# Reading a nanobody's interface with an acetyltransferase

Our target was an acetyltransferase from Actinomycetes: MSEVKIRPTVGVAEYPELVKIWRSSVDASHDFLSEQDRDAIESKLASDYFPAVDLWVAELDGQPIGFSGVADGNLEMLFIAAAERGTGVGSALLAHAVRELGAIAVDVNEQNQQATAFYLNRGFEVTGRSDTDEAGRPYPLLHLKISRARPRPSRRRSGGWRQQ

Our starting binder was this nanobody: QVQLQESGGGVVGPGGSLRLACAFSGRIPSVRVTAWFRQTPGEERDFVAAITQRGGRTSYGDFVEGRFTITRDNAKNTVNLQMNFLKPEDTADYYCAAFGSLQGGIFTVYWGQGTQVTVSS

Here is the predicted structure of the unmutated complex.
Amino acid sequence: MSEVKIRPTVGVAEYPELVKIWRSSVDASHDFLSEQDRDAIESKLASDYFPAVDLWVAELDGQPIGFSGVADGNLEMLFIAAAERGTGVGSALLAHAVRELGAIAVDVNEQNQQATAFYLNRGFEVTGRSDTDEAGRPYPLLHLKISRARPRPSRRRSGGWRQQ
Amino acid sequence: QVQLQESGGGVVGPGGSLRLACAFSGRIPSVRVTAWFRQTPGEERDFVAAITQRGGRTSYGDFVEGRFTITRDNAKNTVNLQMNFLKPEDTADYYCAAFGSLQGGIFTVYWGQGTQVTVSS
Repeated sequence: MSEVKIRPTVGVAEYPELVKIWRSSVDASHDFLSEQDRDAIESKLASDYFPAVDLWVAELDGQPIGFSGVADGNLEMLFIAAAERGTGVGSALLAHAVRELGAIAVDVNEQNQQATAFYLNRGFEVTGRSDTDEAGRPYPLLHLKISRARPRPSRRRSGGWRQQ
Repeated sequence: QVQLQESGGGVVGPGGSLRLACAFSGRIPSVRVTAWFRQTPGEERDFVAAITQRGGRTSYGDFVEGRFTITRDNAKNTVNLQMNFLKPEDTADYYCAAFGSLQGGIFTVYWGQGTQVTVSS
């Protein structure tokens, strides 16, 4: 069987495929999120959000099947194509983000119990809670932090992000 | 609520330089990344540069080709874009954006009003 490869995004040309992955994941796991909110977020992923994070893509047989996005020690994105859920891709992307990208923190919707369990089972612990998201919407967030000594991030990484 | 104000735009000849500043004011939530984008009328917005809140890590759009430098000045609470070797193609409205948490399916971006850069040939 083919092996999952984790690589930096190839850039803007790949963003449409990552948007499809995002939408499939959110439709499967974020039933608390209104369709209007999903559409609004989706419409800004490629233009606004993807450029703001260090994107890494999980690839199987040449096809993107998941991705992560890290900014400033925070895991801002971790999304797996719905058809690939439960296959270990999420664990591989998380381990990579912690070990190679210096991720130490993640926020997760409290209403997404599966995602919360995923992080708690992988060395994160709850350190706080917000009653709303940062826009004031009624989507409470749990704030999680890795409970072990964090890996040291590389001073140089592949892709478009560099130490200044 | 955070408010962003760009400054430093203007008119310059080819090969010239400009320095844009993005000043933050108001209540500042957990901003993780500050970025510059640009847009010409009738075209999609282009990513120019981004810098993380703490680590000073930076990213640049391909068209920048080493000509621009994004920096953070914590004393002035600004994020600056030094633009060197300007070309007519760099003519655009330049916008500053601040990004809060993106995890959890909810994304918040705070935009400035923009500053015009014109590079006349």

Let us begin at the site, numbering each chain sequentially rather than by an antibody scheme. The binder's framework and CDR3 met the target's helical stretch around Asp48 and Tyr49. CDR1 and CDR3 reached the strand residues Glu76 and Asp107, while CDR2 lay against Asp72 and the arginine-rich tail.

Keep in mind that every structure and binding outcome here was computed, and none was measured.

## 1. p.Arg57Trp

We start in CDR2, where Arg57 lay against the target's Arg157, Arg162 and Gln163. In the p.Arg57Trp variant, the predicted interaction with the target was strengthened, and this candidate became the running best. The tryptophan packed on target Ala52, Val53 and Asp54. Removing a positive charge from beside Arg157 probably relieved repulsion.

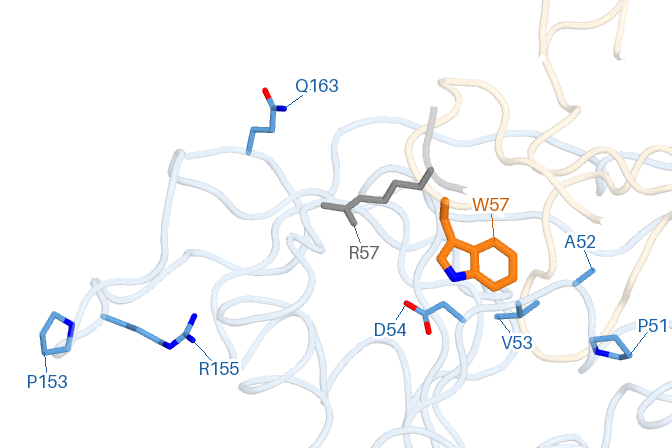
Here is p.Arg57Trp near target Ala52, Val53 and Asp54, with the old side chain gray, the new one orange and target residues blue. The close-ups each come from a single predicted structure, whose polar contacts are dashed; the text goes by what most predictions agree on, which may be fewer bonds.

## 2. p.Arg32Ala + p.Phe99Leu

Arg32 in CDR1 formed salt bridges with target Glu76 and Asp107, and Phe99 in CDR3 packed on target Asp48, Tyr49 and Ala52. In this binder, the pair greatly reduced predicted binding and was dropped. Alanine only grazed Glu76, and leucine retained just Tyr49. Lost charge pairing and lost aromatic surface could both have mattered.

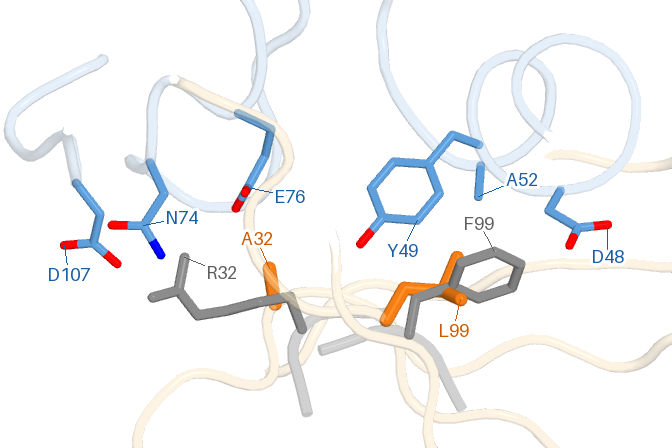
This is p.Arg32Ala + p.Phe99Leu with target Asp48, Tyr49, Glu76 and Asp107.

## 3. p.Ser101Phe

Ser101 in CDR3 hydrogen-bonded to target Asp107 and rested on Glu134. With p.Ser101Phe in place, the binder appeared to match the running best in the predictions, so serine stayed. The ring hardly reached Glu76 or Glu134, suggesting that serine's hydrogen bond was dispensable.

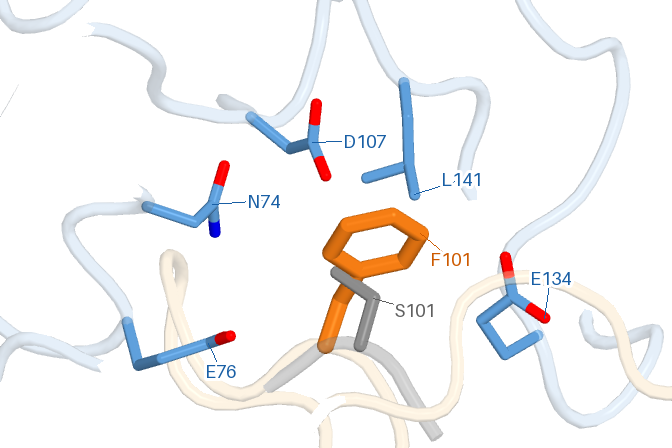
Here p.Ser101Phe appears with target Glu76, Asp107 and Glu134.

## 4. p.Leu102Val

Next door, Leu102 packed on target Glu76 and bonded to it through the backbone. Relative to the running best, p.Leu102Val made a poorer predicted binder and was discarded. Valine only brushed Glu76, and the hydrogen bond vanished. Branching so near the backbone may have disturbed the loop's fit.

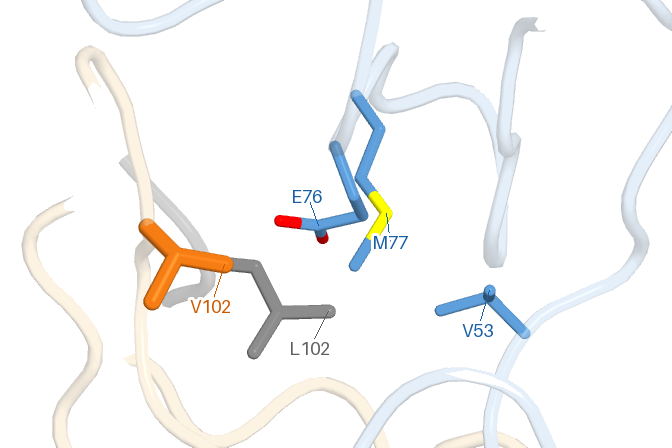
We see p.Leu102Val with target Val53, Glu76 and Met77.

## 5. p.Trp57Ser

Back in CDR2, Trp57 lay on target Ala52, Val53 and Asp54. In the p.Trp57Ser variant, the modelled interaction was essentially preserved, and tryptophan stayed. Serine made only glancing contact with the target's tail. Notice what this suggests: the earlier gain came more from removing arginine than from adding a ring.

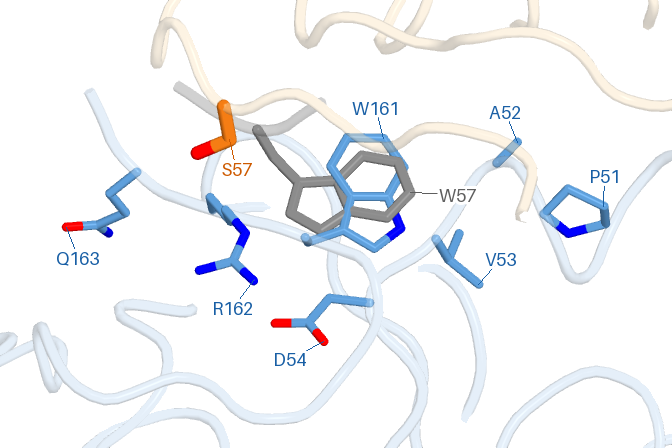
This is p.Trp57Ser with target Ala52, Val53, Trp161 and Arg162.

## 6. p.Thr52Gln + p.Ser59Thr

Also in CDR2, Thr52 packed on target Ala71 and Asp72 and hydrogen-bonded to the latter, while Ser59 skimmed target Pro51. Together, the mutations reduced computed binding and were set aside. Glutamine bonded to Asp72's backbone instead, and threonine still only skimmed Pro51. The longer glutamine may have fitted less snugly, though neither change was tested alone.

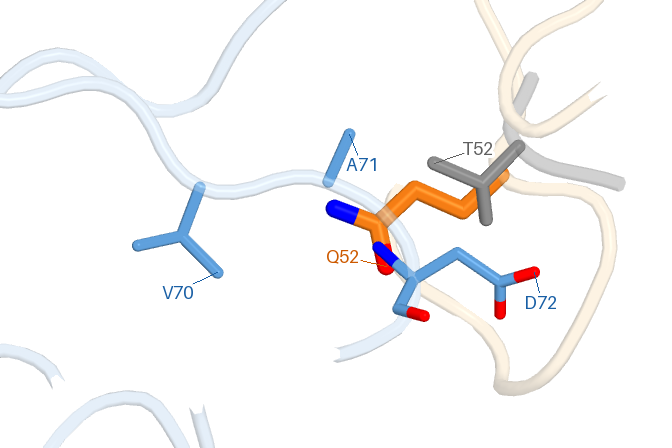
Here is p.Thr52Gln beside target Ala71 and Asp72.

## 7. p.Thr108Glu

Thr108 in CDR3 rested on target Ala135. With p.Thr108Glu in place, the binder was predicted to underperform the running best, so threonine remained. Yet glutamate kept that contact and added a salt bridge to target Arg137. The contacts do not explain the loss, although the target's nearby Glu134 might have opposed another negative charge.

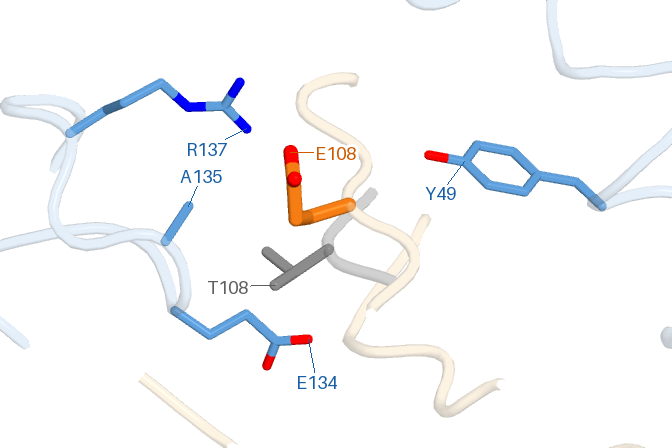
We see p.Thr108Glu with target Glu134, Ala135 and Arg137.

## 8. p.Leu102Arg + p.Val109His

In CDR3, Leu102 held target Glu76, and Val109 packed on target Tyr49. Relative to the running best, this pair made a poorer binder in the model and was dropped. Histidine added a hydrogen bond to Tyr49, but arginine left Glu76 for Glu134. Losing the backbone bond to Glu76 was a plausible cause, though we cannot separate the two mutations.

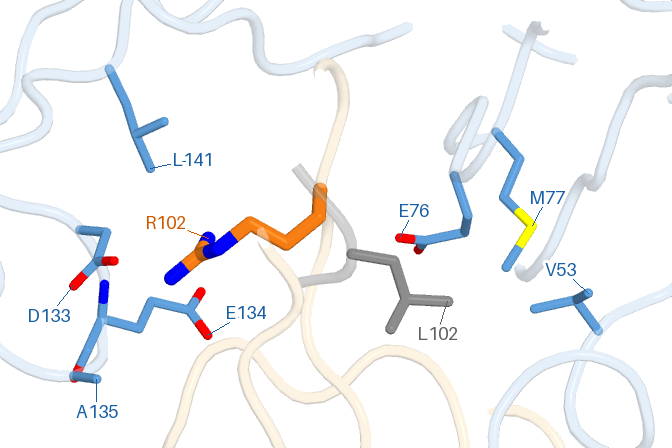
This is p.Leu102Arg with target Glu76 and Glu134.

## 9. p.Arg54His

Arg54 in CDR2 gripped target Asp72 with its backbone, while its side chain bonded to that residue's backbone. In the p.Arg54His variant, the predicted interaction was weakened, and arginine stayed. Histidine kept the packing and the backbone bond but lost the side-chain bond, perhaps lacking arginine's reach and hydrogen-bonding geometry.

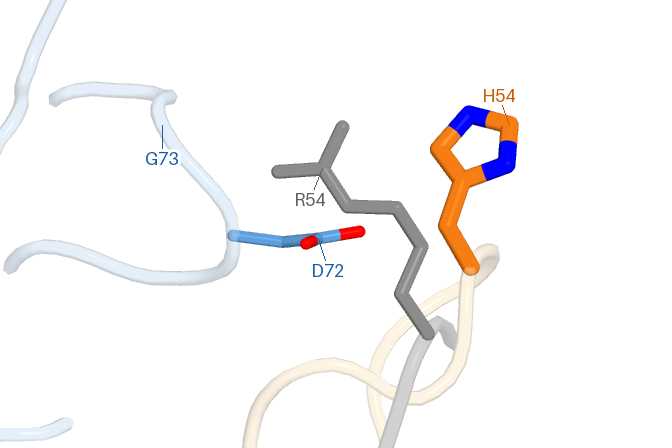
Here is p.Arg54His beside target Asp72 and Gly73.

## 10. p.Gly104Met

Gly104 in CDR3 made a backbone hydrogen bond to target His30. In this binder, p.Gly104Met did not appreciably alter predicted binding and was not adopted. Methionine kept the bond and packed on His30. There was apparently room for a side chain, but this flexible one earned little.

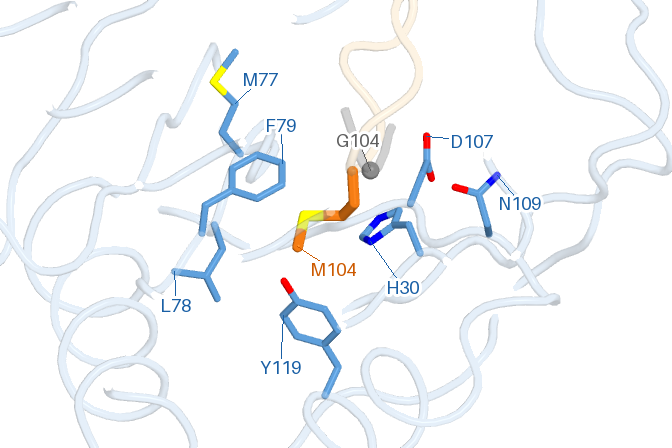
We see p.Gly104Met with target His30, Phe79 and Asn109.

## 11. p.Ser30Gly

Over in CDR1, Ser30 packed on target Glu134. With p.Ser30Gly in place, the binder appeared to trail the running best in the predictions, so serine was kept. Glycine scarcely met Glu134, and it may also have loosened the loop.

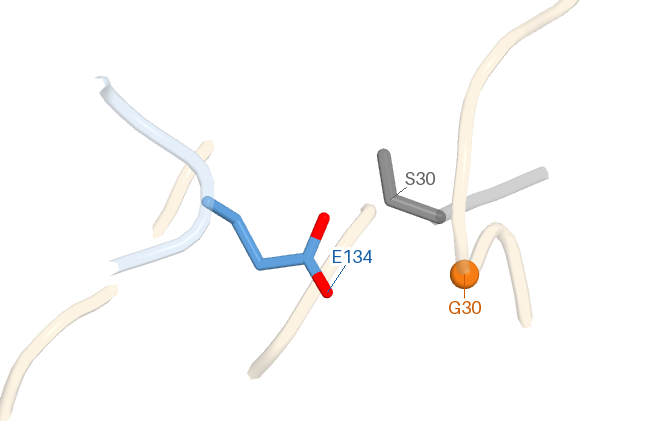
This is p.Ser30Gly beside target Glu134.

## 12. p.Arg32Pro

We return to Arg32, which packed on target Asn74 and Glu76 and formed salt bridges with Glu76 and Asp107. Relative to the running best, p.Arg32Pro made a far poorer predicted binder and was rejected. Proline touched Glu76 but offered no charge. Both candidates lacking this arginine fell sharply, which points to the salt bridges, although proline may also have strained CDR1.

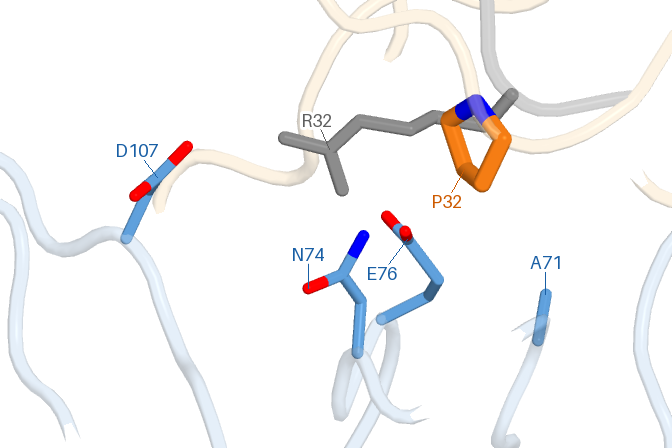
Here is p.Arg32Pro with target Asn74, Glu76 and Asp107.

## 13. p.Gly55Leu

Gly55 in CDR2 had no lasting contact with the target. In the p.Gly55Leu variant, the modelled interaction was strengthened, giving us a new running best. Leucine packed on target Asp72 and Arg152, and its backbone bonded to Asp72. The binder's Ala50 and Thr52 regained target Trp161, and Trp57 moved toward the tail, so the benefit may have come from reseating the whole loop.

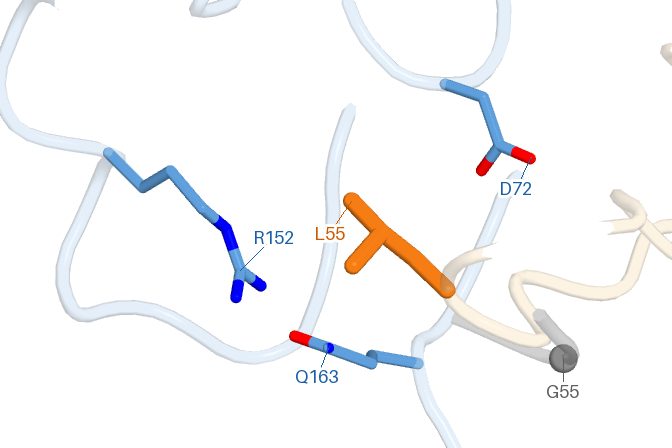
We see p.Gly55Leu with target Asp72 and Arg152, the old binder laid onto the new pose.

## 14. p.Arg54Lys

Arg54 still held target Asp72 through both backbone and side chain. In this binder, p.Arg54Lys reduced computed binding and was discarded. Lysine, like histidine, lost the side-chain bond to Asp72's backbone. Positive charge alone seemed insufficient, which implicates arginine's guanidinium group.

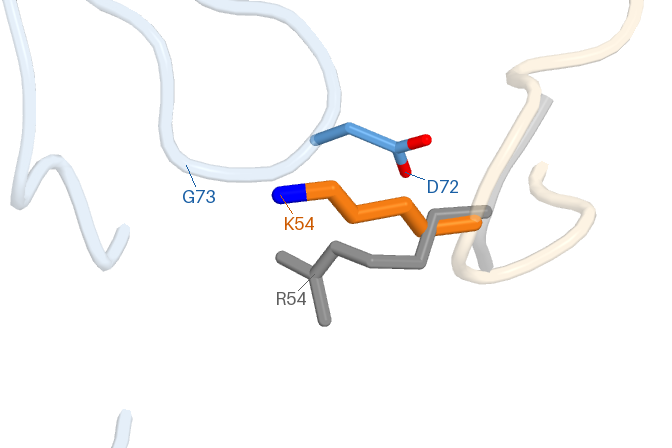
This is p.Arg54Lys beside target Asp72 and Gly73.

## 15. p.Thr58Tyr

Thr58 in CDR2 bonded to the backbone of target Arg162 through both its own backbone and its hydroxyl, and packed on Gln164. With p.Thr58Tyr in place, the binder was predicted to match the running best, and threonine stayed. Tyrosine traded the hydroxyl bond for packing on Arg162. The backbone pairing survived and was perhaps what mattered.

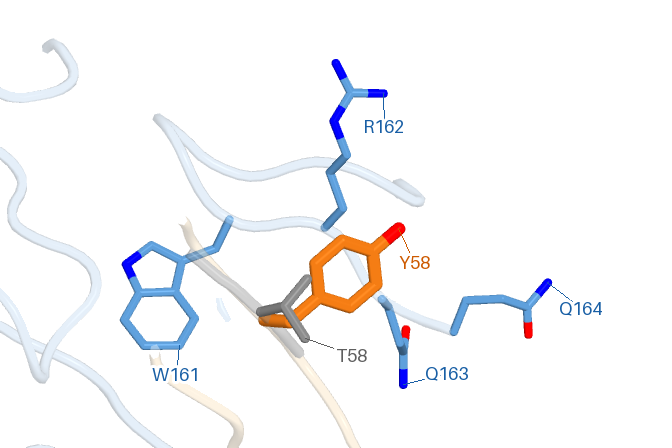
Here is p.Thr58Tyr with target Arg162 and Gln164.

## 16. p.Leu55Tyr + p.Leu102Ala

Leu55 in CDR2 touched target Asp72 and Arg152, while Leu102 in CDR3 held target Glu76. Relative to the running best, the pair made a roughly equivalent predicted binder, so both leucines remained. Tyrosine lost Arg152, but both new residues kept their backbone bonds, and alanine still packed on Glu76. Those bonds may have counted more than side-chain size, unless opposing effects cancelled.

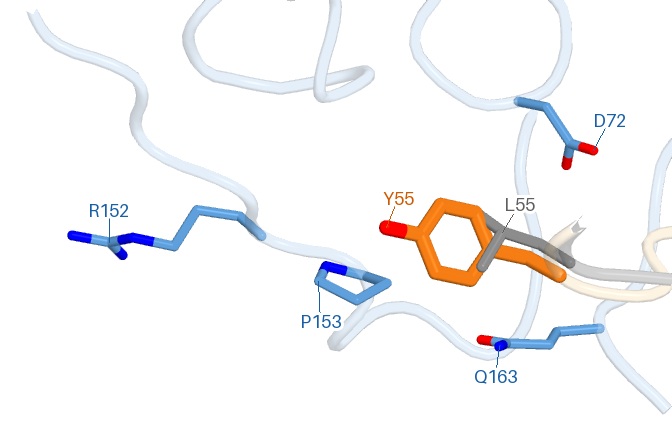
We see p.Leu55Tyr with target Asp72 and Arg152.

## 17. p.Pro29Ser + p.Gly104Val

Pro29 in CDR1 packed on target Glu134, and Gly104 in CDR3 now only grazed target His30, Asp107 and Asn109. In this double variant, the predicted interaction was strengthened, and it became the running best. Serine made no persistent contact, whereas valine nestled against target Trp22, Val26, His30 and Phe79. A compact side chain may have suited this largely hydrophobic pocket better than methionine had, but we cannot credit valine alone.

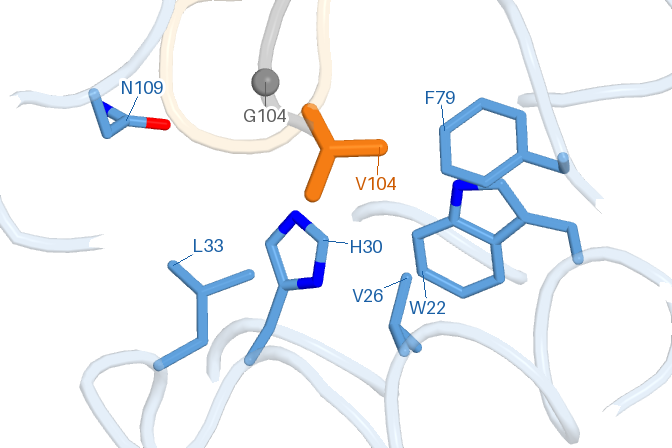
This is p.Gly104Val with target Trp22, Val26, His30 and Phe79.

## 18. p.Leu102Pro

Leu102 now packed on target Tyr49, Val53 and Glu76, keeping its backbone bond to Glu76. In this binder, p.Leu102Pro reduced predicted binding and was dropped. Proline retained only the packing on Glu76, and the binder's neighbouring Gln103 lost contacts too. Rigid and lacking a backbone NH, proline probably disrupted the loop's fit against the strand.

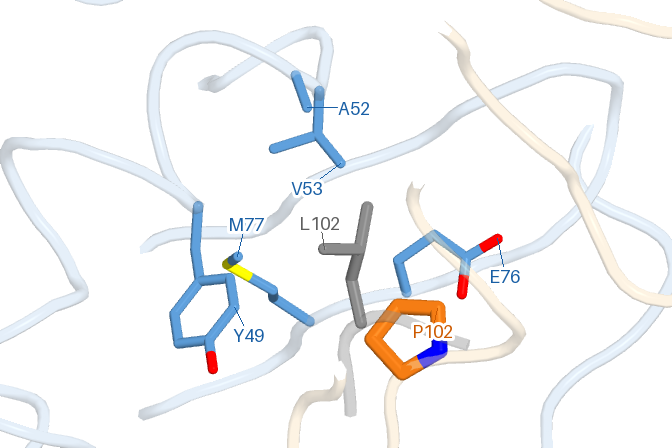
Here is p.Leu102Pro with target Tyr49, Val53 and Glu76.

## What this target wants

The best design overall was candidate 17, carrying p.Pro29Ser + p.Gly55Leu + p.Arg57Trp + p.Gly104Val. It had a confidently modelled interface and was predicted to bind far better than the starting nanobody.

Its sequence was: QVQLQESGGGVVGPGGSLRLACAFSGRISSVRVTAWFRQTPGEERDFVAAITQRLGWTSYGDFVEGRFTITRDNAKNTVNLQMNFLKPEDTADYYCAAFGSLQVGIFTVYWGQGTQVTVSS

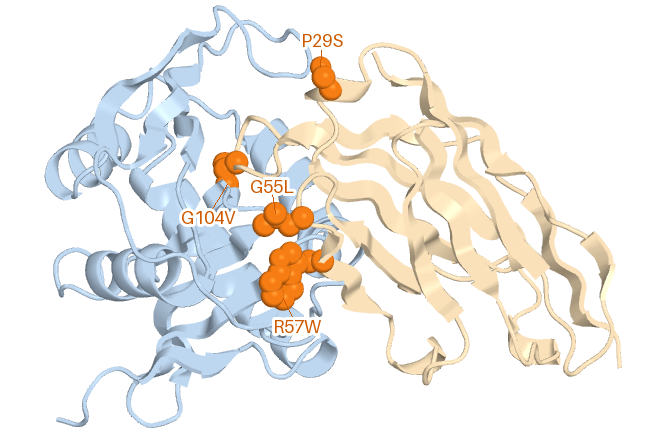
This is the whole final complex, with the target pale blue, the binder pale orange and side chains that differ from the start as orange spheres.

So what did the predictions favor? Above all, they favored arginine at binder position 32, facing the target's acidic Glu76, Asp107 and Glu134. In CDR2, they favored arginine at 54 and leucine over glycine at 55, both holding target Asp72, and an uncharged residue at 57 beside the arginine-rich tail.

In CDR3, they favored a residue at 102 that preserved the backbone bond to target Glu76, as leucine and alanine did. Valine at 104 occupied the hydrophobic pocket, though it was tested only alongside Ser29. The binder's Phe99, Phe107 and Val109 covered target Tyr49, and its framework Arg45 paired with target Asp48, but none was varied alone. Binder positions 58 and 101 tolerated aromatic replacements without gain.

The predictions argued against replacing the binder's Arg32 or Arg54, and against arginine at 57, glycine at 30, glutamate at 108, and valine or proline at 102. An added salt bridge or hydrogen bond did not by itself ensure better predicted binding.